Substitutions in a minibinder against SurA

The target is the PpiC domain of the chaperone SurA from Colwellia psychrerythraea.

Target sequence: VEEVKASHILIKPSIILSDEKAKSLLQGFLNQIDAGEATFEELAKEHSEGPTSVRGGDLGWADPKNYDPAFTEALATMKKGGYHKPFRSSFGWHIIKLED

Starting binder sequence: SKIMEYVNEAFEKVKEEGGEEIKEQAEELQGLFSGKLDDKKSALRFMENFKEQMLDYIEYKIGDEEKEKKLSKLFDKLIEKIKKVN

Predicted complex (target, then binder):
């Protein structure tokens, strides 16, 4: 399938939030999801700093090559239904959920 | 390419008519989708995603129904321009 349906959560480092803390927050979200304590969509709505937060992080259907390179590379390593560990792009730190 | 020119025009018009409230959000989407958008299929898929994401943001974070309606019409016009490219 050329297109995937993915969601993401974005945390932007700032003068008051270091890269390491942003990464750690995202890993914490994955741990909560794995434990059944929260859903990806709930955490995206509450914490994500991107425009997709109101949609639970939903980026919609897109060809992976339409994304920036860091995102494309992350998607290439994923399996349907899986999550990607925190990774950095020029916009900040992300985690991804690959739905389809 | 002509497709890419129309996509870039769409970003600029949405930022201009959407105002400062959504400018940062539109710029983030522009950067995230910085890969290849120069074919018609990819561009139309992107524009539909862009439309839905921005309209939902306006509705649920800003709560401006009039701006939502205005931008919805703008998105539809921009999408039609892309559909007409040969």
């Amino acid at each position: 399938v050329e297109e995937v349906k993915a969601s993401h959560i974005l945390i932007k480092p700032s003068i008051i939030l270091s890269d390491e803390k942003a990464k750690s927050l995202l890993q914490g979200f994955l741990n909560q999801i794995d434990a059944g304590e929260a859903t990806f969509e709930e955490l995206a709505k509450e914490h994500s700093e991107g425009p997709t937060s109101v949609r639970g992080g939903d980026l919609g259907w897109a060809d992976p090559k339409n994304y920036d390179p860091a995102f494309t590379e992350a998607l290439a390593t994923m399996k349907k239904g899986g999550y990607h560990k925190p990774f950095r792009s020029s916009f900040g730190w992300h985690i991804i959920k690959l739905e389809d | 390419s002509k497709i890419m020119e129309y996509v870039n025009e769409a970003f600029e018009k949405v930022k201009e008519e959407g105002g400062e409230e959504i400018k940062e959000q539109a710029e983030e989407l522009q950067g995230l989708f910085s890969g290849k958008l120069d074919d018609k299929k990819s561009a139309l898929r992107f524009m539909e995603n862009f439309k839905e994401q921005m309209l939902d943001y306006i509705e649920y974070k800003i709560g401006d129904e009039e701006k939502e309606k205005k931008l919805s019409k703008l998105f539809d016009k921009l999408i039609e321009k892309i559909k007409k490219v040969n």

All structures and binding changes described here are computational predictions, not experimental observations.

1. Binder R45, in helix 3, forms a salt bridge with target E3 and rests against target W61. Would R45Y hurt the binder's grip? Prediction: Yes, it would weaken binding. The variant has no reliable placement on the target, perhaps because tyrosine cannot supply the positive charge that pairs with E3. The starting sequence remains the working design.

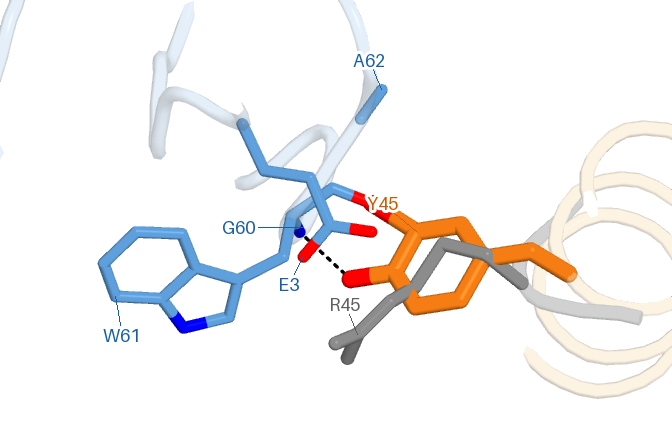
R45Y near target E3, G60, W61 and A62, with the old side chain gray, the new one orange and target residues blue. Each close-up shows one of several predicted models, with close polar atoms joined by dashes; only those that persist from model to model count as bonds in the text.

2. Binder Q25, in helix 2, lies against target P51, while E52, in helix 3, grazes target R55. Does combining Q25I and E52W strengthen the binder's hold? Prediction: No, binding gets much weaker. The bound arrangement becomes uncertain, so contacts cannot explain the loss, and neither substitution can be singled out.

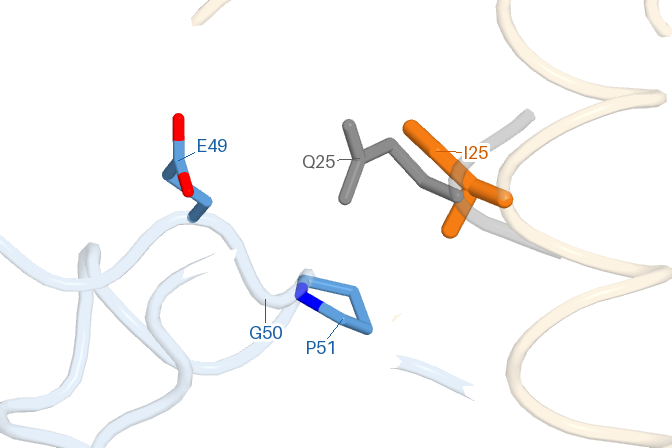
Q25I beside target E49, G50 and P51.

3. Binder L32, in helix 2, nestles among target L59, Y67 and F71 and shares a backbone hydrogen bond with target D68. What is the impact of L32N? Prediction: Binding strength decreases. No dependable complex emerges. A polar amide probably suits this hydrophobic patch poorly, since burying it costs hydrogen bonds to water.

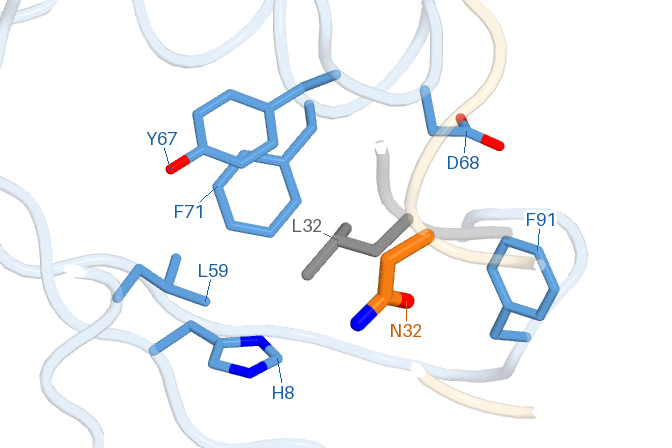
L32N among target H8, L59, Y67, D68, F71 and F91.

4. Binder K36, in the loop between helices 2 and 3, hydrogen-bonds through its backbone to target K65 and N66. Would K36D loosen the grip? Prediction: No, it would improve it greatly. D36 keeps both bonds, settles against target K65 and forms a salt bridge with it. Swapping a like charge for an opposite one beside that lysine is the likely benefit. Elsewhere, binder K41 reaches target E3, and binder Q53 loses its hydrogen bond to the backbone of target L59. K36D enters the working design.

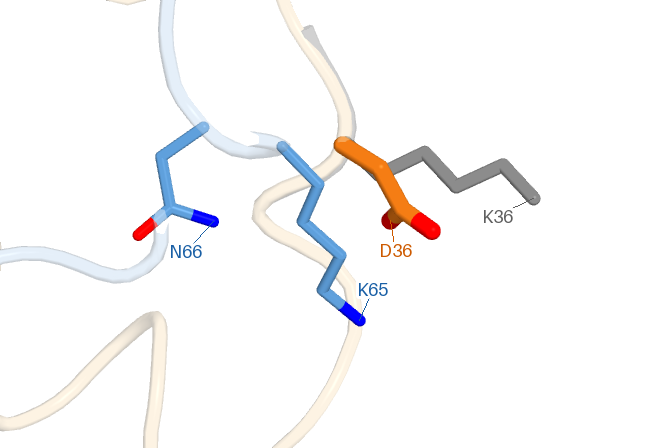
K36D beside target K65 and N66.

5. In the same loop, binder G35 shares a backbone hydrogen bond with target N66, and D36 engages target K65 and N66. Do G35Q and D36E together strengthen the hold? Prediction: No, binding gets far weaker. The variant cannot be placed with confidence. The loop may need glycine's backbone freedom, aspartate's shorter reach, or both.

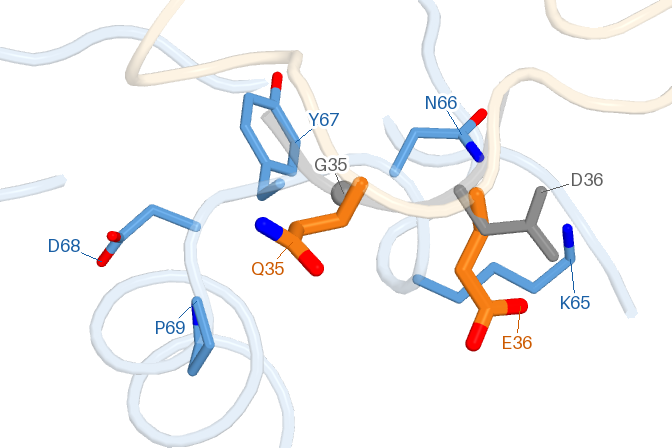
G35Q and D36E with target K65, N66, Y67, D68 and P69.

6. Binder G31, in helix 2, only brushes target D68 and F91, and Y57, in helix 3, hardly reaches target V54. How do G31M and Y57W affect binding? Prediction: Binding strength increases. M31 now lies against target F91, as does binder L32, and W57 rests on target V54. Larger nonpolar side chains plausibly cover more hydrophobic surface, though their separate contributions are unknown. Both join K36D in the working design.

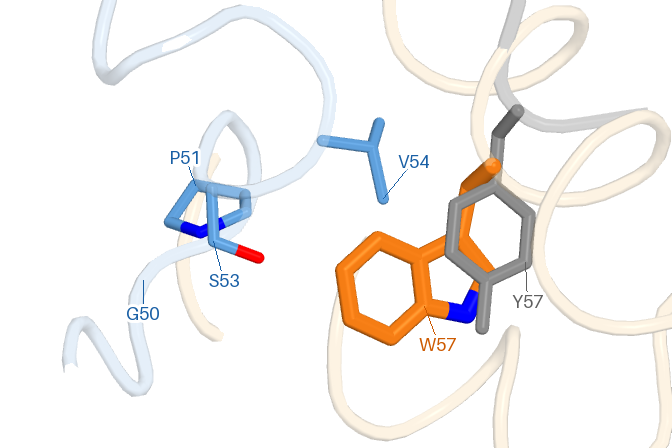
Y57W near target G50, P51, S53 and V54.

7. Binder L37, in the loop, leans on target N66, while R45 touches target E3 and W61 and pairs with the charge of E3. Would L37P with R45Y hurt the grip? Prediction: Yes, it would weaken binding severely. No trustworthy bound structure results. Proline may constrain the loop unfavorably, and tyrosine cannot keep the salt bridge.

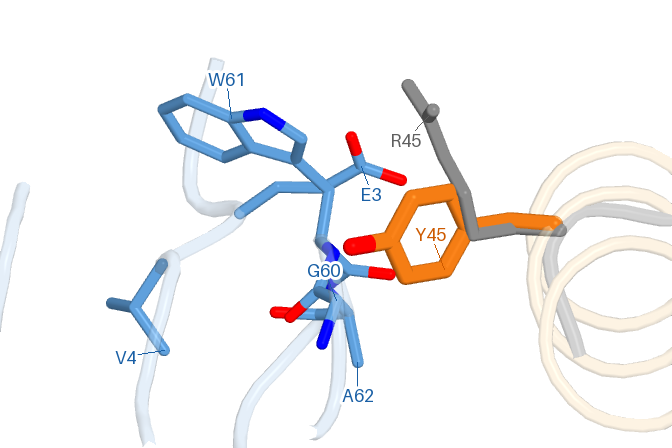
R45Y, with the variant overlaid on the earlier design's pose, near target E3, V4, G60, W61 and A62.

8. Binder L29, in helix 2, contacts target P51, and N49, in helix 3, hydrogen-bonds to the backbone of target L59 and W61. Does L29I with N49S tighten the hold? Prediction: No, binding gets much weaker. The binder's position is too uncertain to read contacts from. Serine's shorter reach or isoleucine's branching near the helix backbone could be responsible.

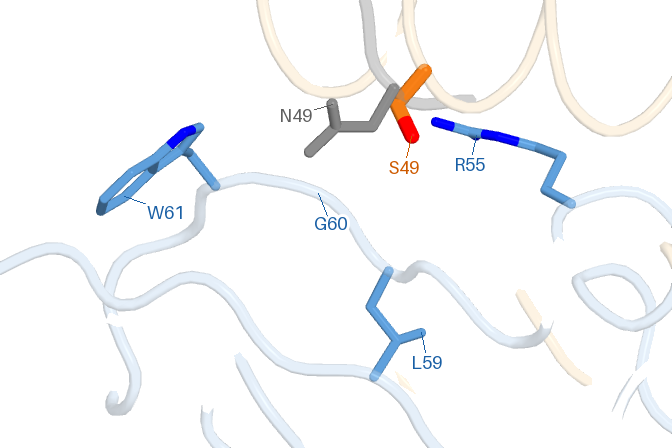
N49S beside target R55, L59, G60 and W61.

9. In the working design, binder R45 still lies against target E3 and W61, with a salt bridge to E3. What does R45Y alone do here? Prediction: Binding strength decreases sharply. No convincing complex forms. This substitution is damaging without L37P, which supports a role for arginine's charge.

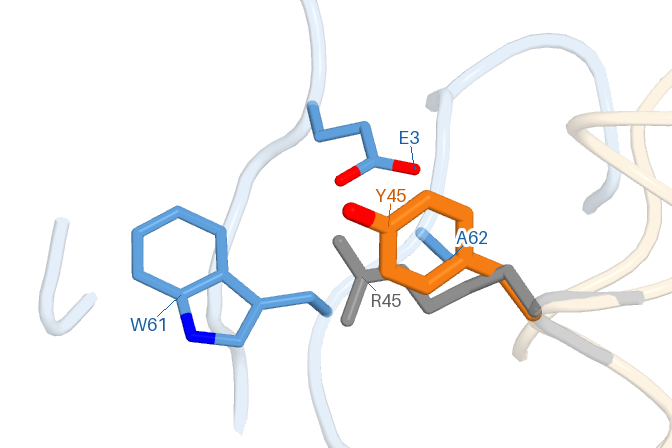
R45Y, with the variant superimposed on the earlier design's pose, near target E3, W61 and A62.

10. Binder N49 bonds to the backbone of target L59 and W61, and binder E52 now forms a salt bridge with target R55. Would N49I with E52Y hurt the grip? Prediction: Yes, it would weaken binding. Both new side chains merely skim those partners. Binder Q25 and W57 gain contact with target P51, and binder Q53 bonds to the backbone of target D58, but these gains apparently fall short of offsetting the two substitutions.

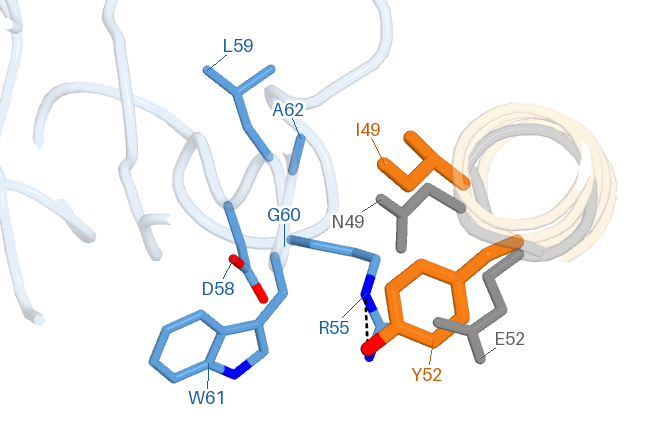
N49I and E52Y with target R55, D58, L59, G60, W61 and A62.

11. Binder F11, in helix 1, has no lasting contact with the target, whereas E52 pairs with target R55. Do F11Y and E52R strengthen the hold? Prediction: Yes, they strengthen binding. R52 forms a salt bridge with target D58, despite sitting near the like charge of target R55, and Y11 still makes no steady contact. Packing shifts too: target P51 gains binder Q25 and W57 and loses E28, while target L59 trades binder L32 for F33. The new bridge is a plausible cause, but an indirect effect of F11Y cannot be excluded. Both enter the working design.

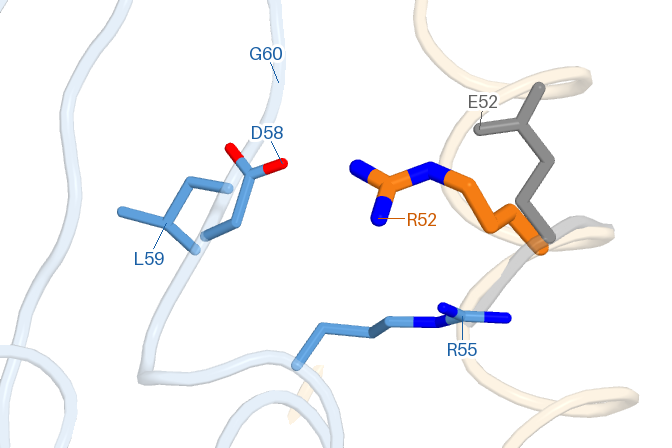
E52R near target R55, D58, L59 and G60.

12. Binder L37 still touches target N66, and R45 still engages target E3 and W61. What is the impact of L37P with R45Y on this working design? Prediction: Binding strength decreases greatly. P37 scarcely meets target N66, Y45 touches both former partners without a salt bridge, and binder D36 lets go of target K65. Binder S34 gains a backbone hydrogen bond with target N66, and binder D38 and K41 form salt bridges with target K65 and E3, respectively. The rearrangement seems a poor substitute for the earlier contacts.

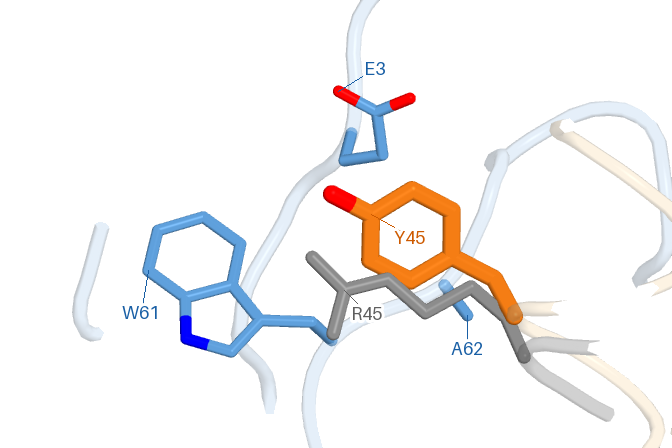
R45Y beside target E3, W61 and A62.

13. Binder L29 rests on target P51, and N49 bonds to the backbone of target L59 and W61. Would L29F with N49L loosen the grip? Prediction: No, binding should hold roughly steady. F29 stays on target P51, while L49 gives up the hydrogen bonds and lies against target L59. Binder L32 gains contact with both of these target residues, as binder Q25 leaves the first and F33 the second. Nonpolar packing may compensate for the lost bonds, which appear dispensable in this pairing. Neither substitution is carried forward.

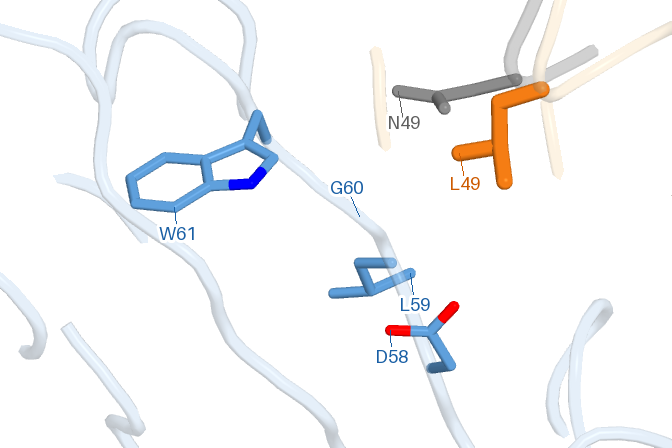
N49L beside target D58, L59, G60 and W61.

14. Binder L37 sits against target N66, directly after D36 in the loop. Does L37P alone strengthen the hold? Prediction: No, binding gets far weaker. P37 only grazes target N66, and binder D36 loses its backbone hydrogen bond, packing and salt bridge with target K65. Proline's ring restricts the backbone and probably pulls its neighbor out of position. New contacts from binder E24 to target K12 and binder M54 to target P51 do not rescue the variant.

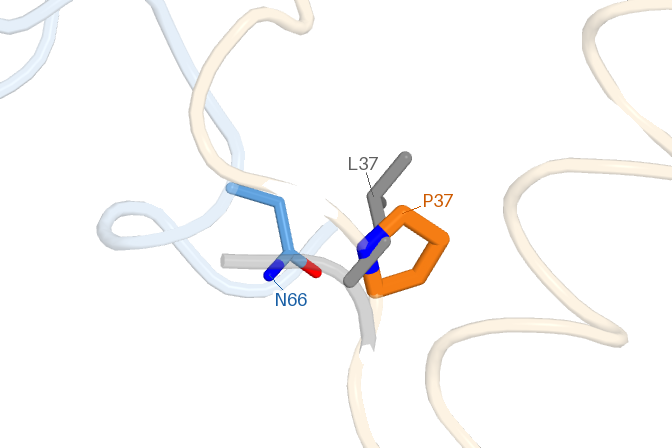
L37P next to target N66.

15. Binder Q25 touches target P51, and F33, in the loop, fits against target L59, N66 and Y67. How do Q25V and F33M affect binding? Prediction: Binding strength decreases steeply. V25 keeps its contact, but M33 retains only target Y67. Binder D36 also stops packing against target K65, and binder K41 against target E3. A less well seated loop may contribute, though the substitutions cannot be judged separately.

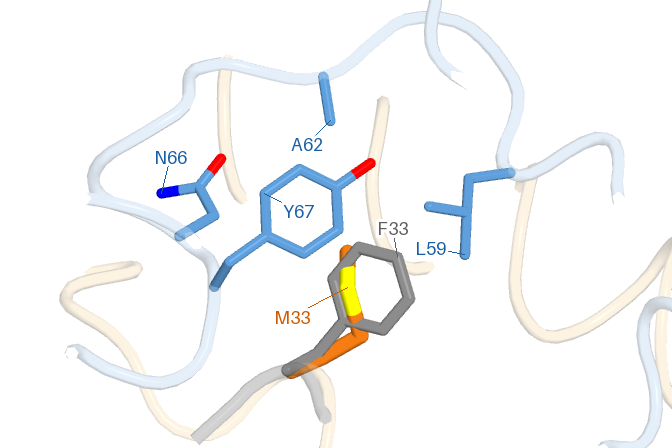
F33M among target L59, A62, N66 and Y67.

16. Binder F33 contacts target L59, N66 and Y67, while D36 holds target K65 through both backbone and side chain and also bonds to target N66. Would F33V with D36E hurt the grip? Prediction: Yes, it would weaken binding greatly. V33 no longer reaches target L59, and E36 keeps only the bond to target N66. Glutamate has aspartate's charge yet loses target K65 here, suggesting that geometry matters too, although V33 could share responsibility.

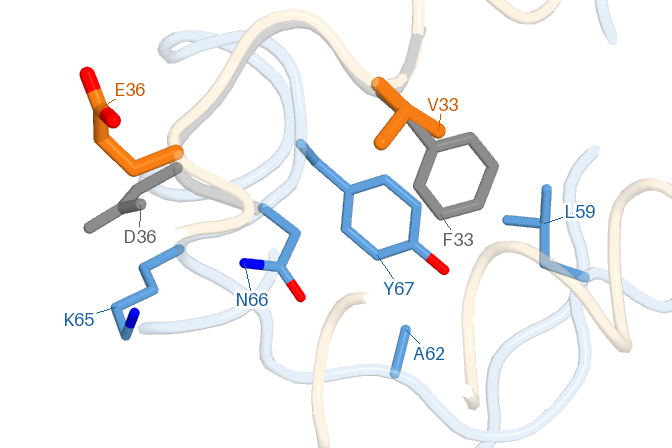
F33V and D36E with target L59, A62, K65, N66 and Y67.

17. The aromatic ring of binder F33 sits by target L59, N66 and Y67. Does F33N strengthen the hold? Prediction: No, binding stays roughly where it was. N33 makes only glancing contact with target N66 and Y67, and binder R52 loses its salt bridge with target D58. The contacts do not explain why this costs so little. The working design keeps F33.

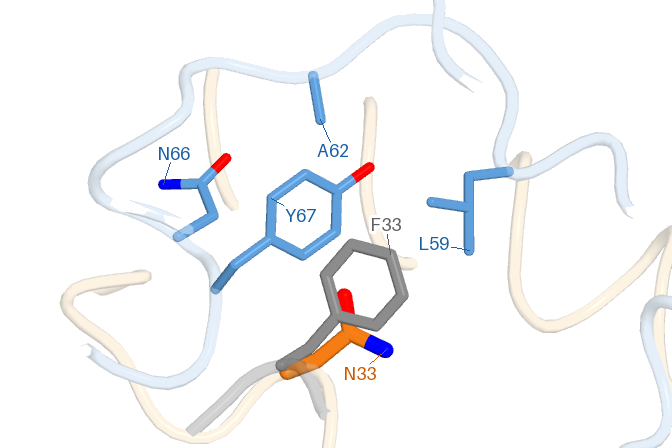
F33N near target L59, A62, N66 and Y67.

18. Binder R45 lies against target W61 and forms its salt bridge with target E3. What is the impact of R45Y alone, now that Y11 and R52 are present? Prediction: Binding strength decreases. Y45 touches target E3 without the bridge and leaves target W61, which also loses its hydrogen bond from binder N49. Binder K41 takes up a salt bridge with target E3, but apparently cannot replace arginine's combination of charge and packing.

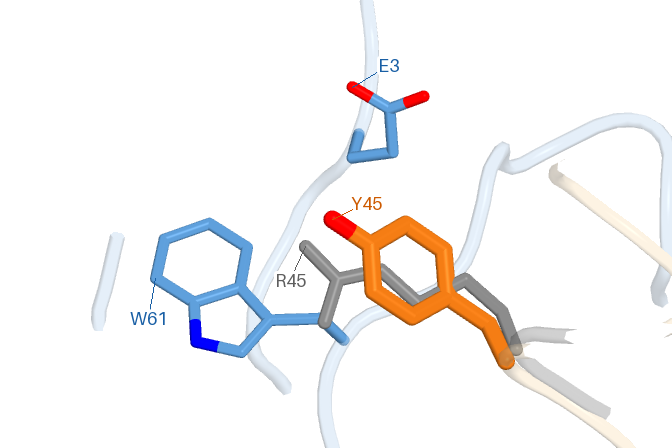
R45Y with target E3 and W61.

19. Binder F33 spans target L59, N66 and Y67. Would F33L hurt the grip? Prediction: Yes, it would weaken binding severely. L33 keeps target N66 and Y67 but misses L59, while binder M54 gains contact with target P51. Asparagine at position 33 also misses target L59 and is tolerated, so that loss alone cannot explain the result. The working design is unchanged.

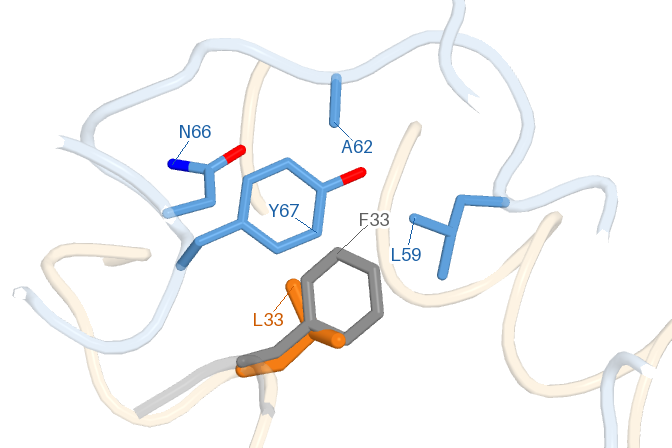
F33L among target L59, A62, N66 and Y67.

The best design carries F11Y, G31M, K36D, E52R and Y57W. It is predicted to bind far better than the starting design, and its interface is modelled with confidence.

Final sequence: SKIMEYVNEAYEKVKEEGGEEIKEQAEELQMLFSGDLDDKKSALRFMENFKRQMLDWIEYKIGDEEKEKKLSKLFDKLIEKIKKVN

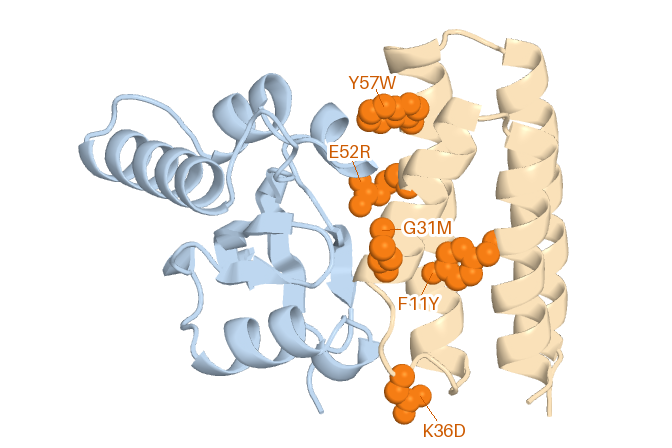
The final complex, with the target pale blue, the binder pale orange and side chains that differ from the start as orange spheres.

What does this target want from a binder? The predictions favor a loop whose backbone, at binder positions 35 and 36, hydrogen-bonds to target N66 and K65, with aspartate at 36 to meet the lysine's charge. K36D is the only gain traced to a single substitution. They also favor leucine at binder position 32 for the aromatic patch of target Y67, F71 and F91, leucine at 37 against target N66, and arginine at 45 against target E3 and W61.

Around these positions, the predictions favor large nonpolar side chains, with binder M31 on target F91 and binder W57 on target P51 and V54, as well as binder R52 facing target D58. Each of these is supported only as part of a pair of substitutions. Binder N49 suits the backbone of target L59 and W61, although leucine there is tolerated alongside L29F.

The predictions argue against asparagine at binder position 32, proline at 37 and tyrosine at 45. They also caution against trusting conservative swaps: both variants containing D36E fare badly, as do all those with methionine, valine or leucine at 33, even though asparagine there is tolerated. In this loop, matching charge or hydrophobicity is not enough to preserve predicted binding.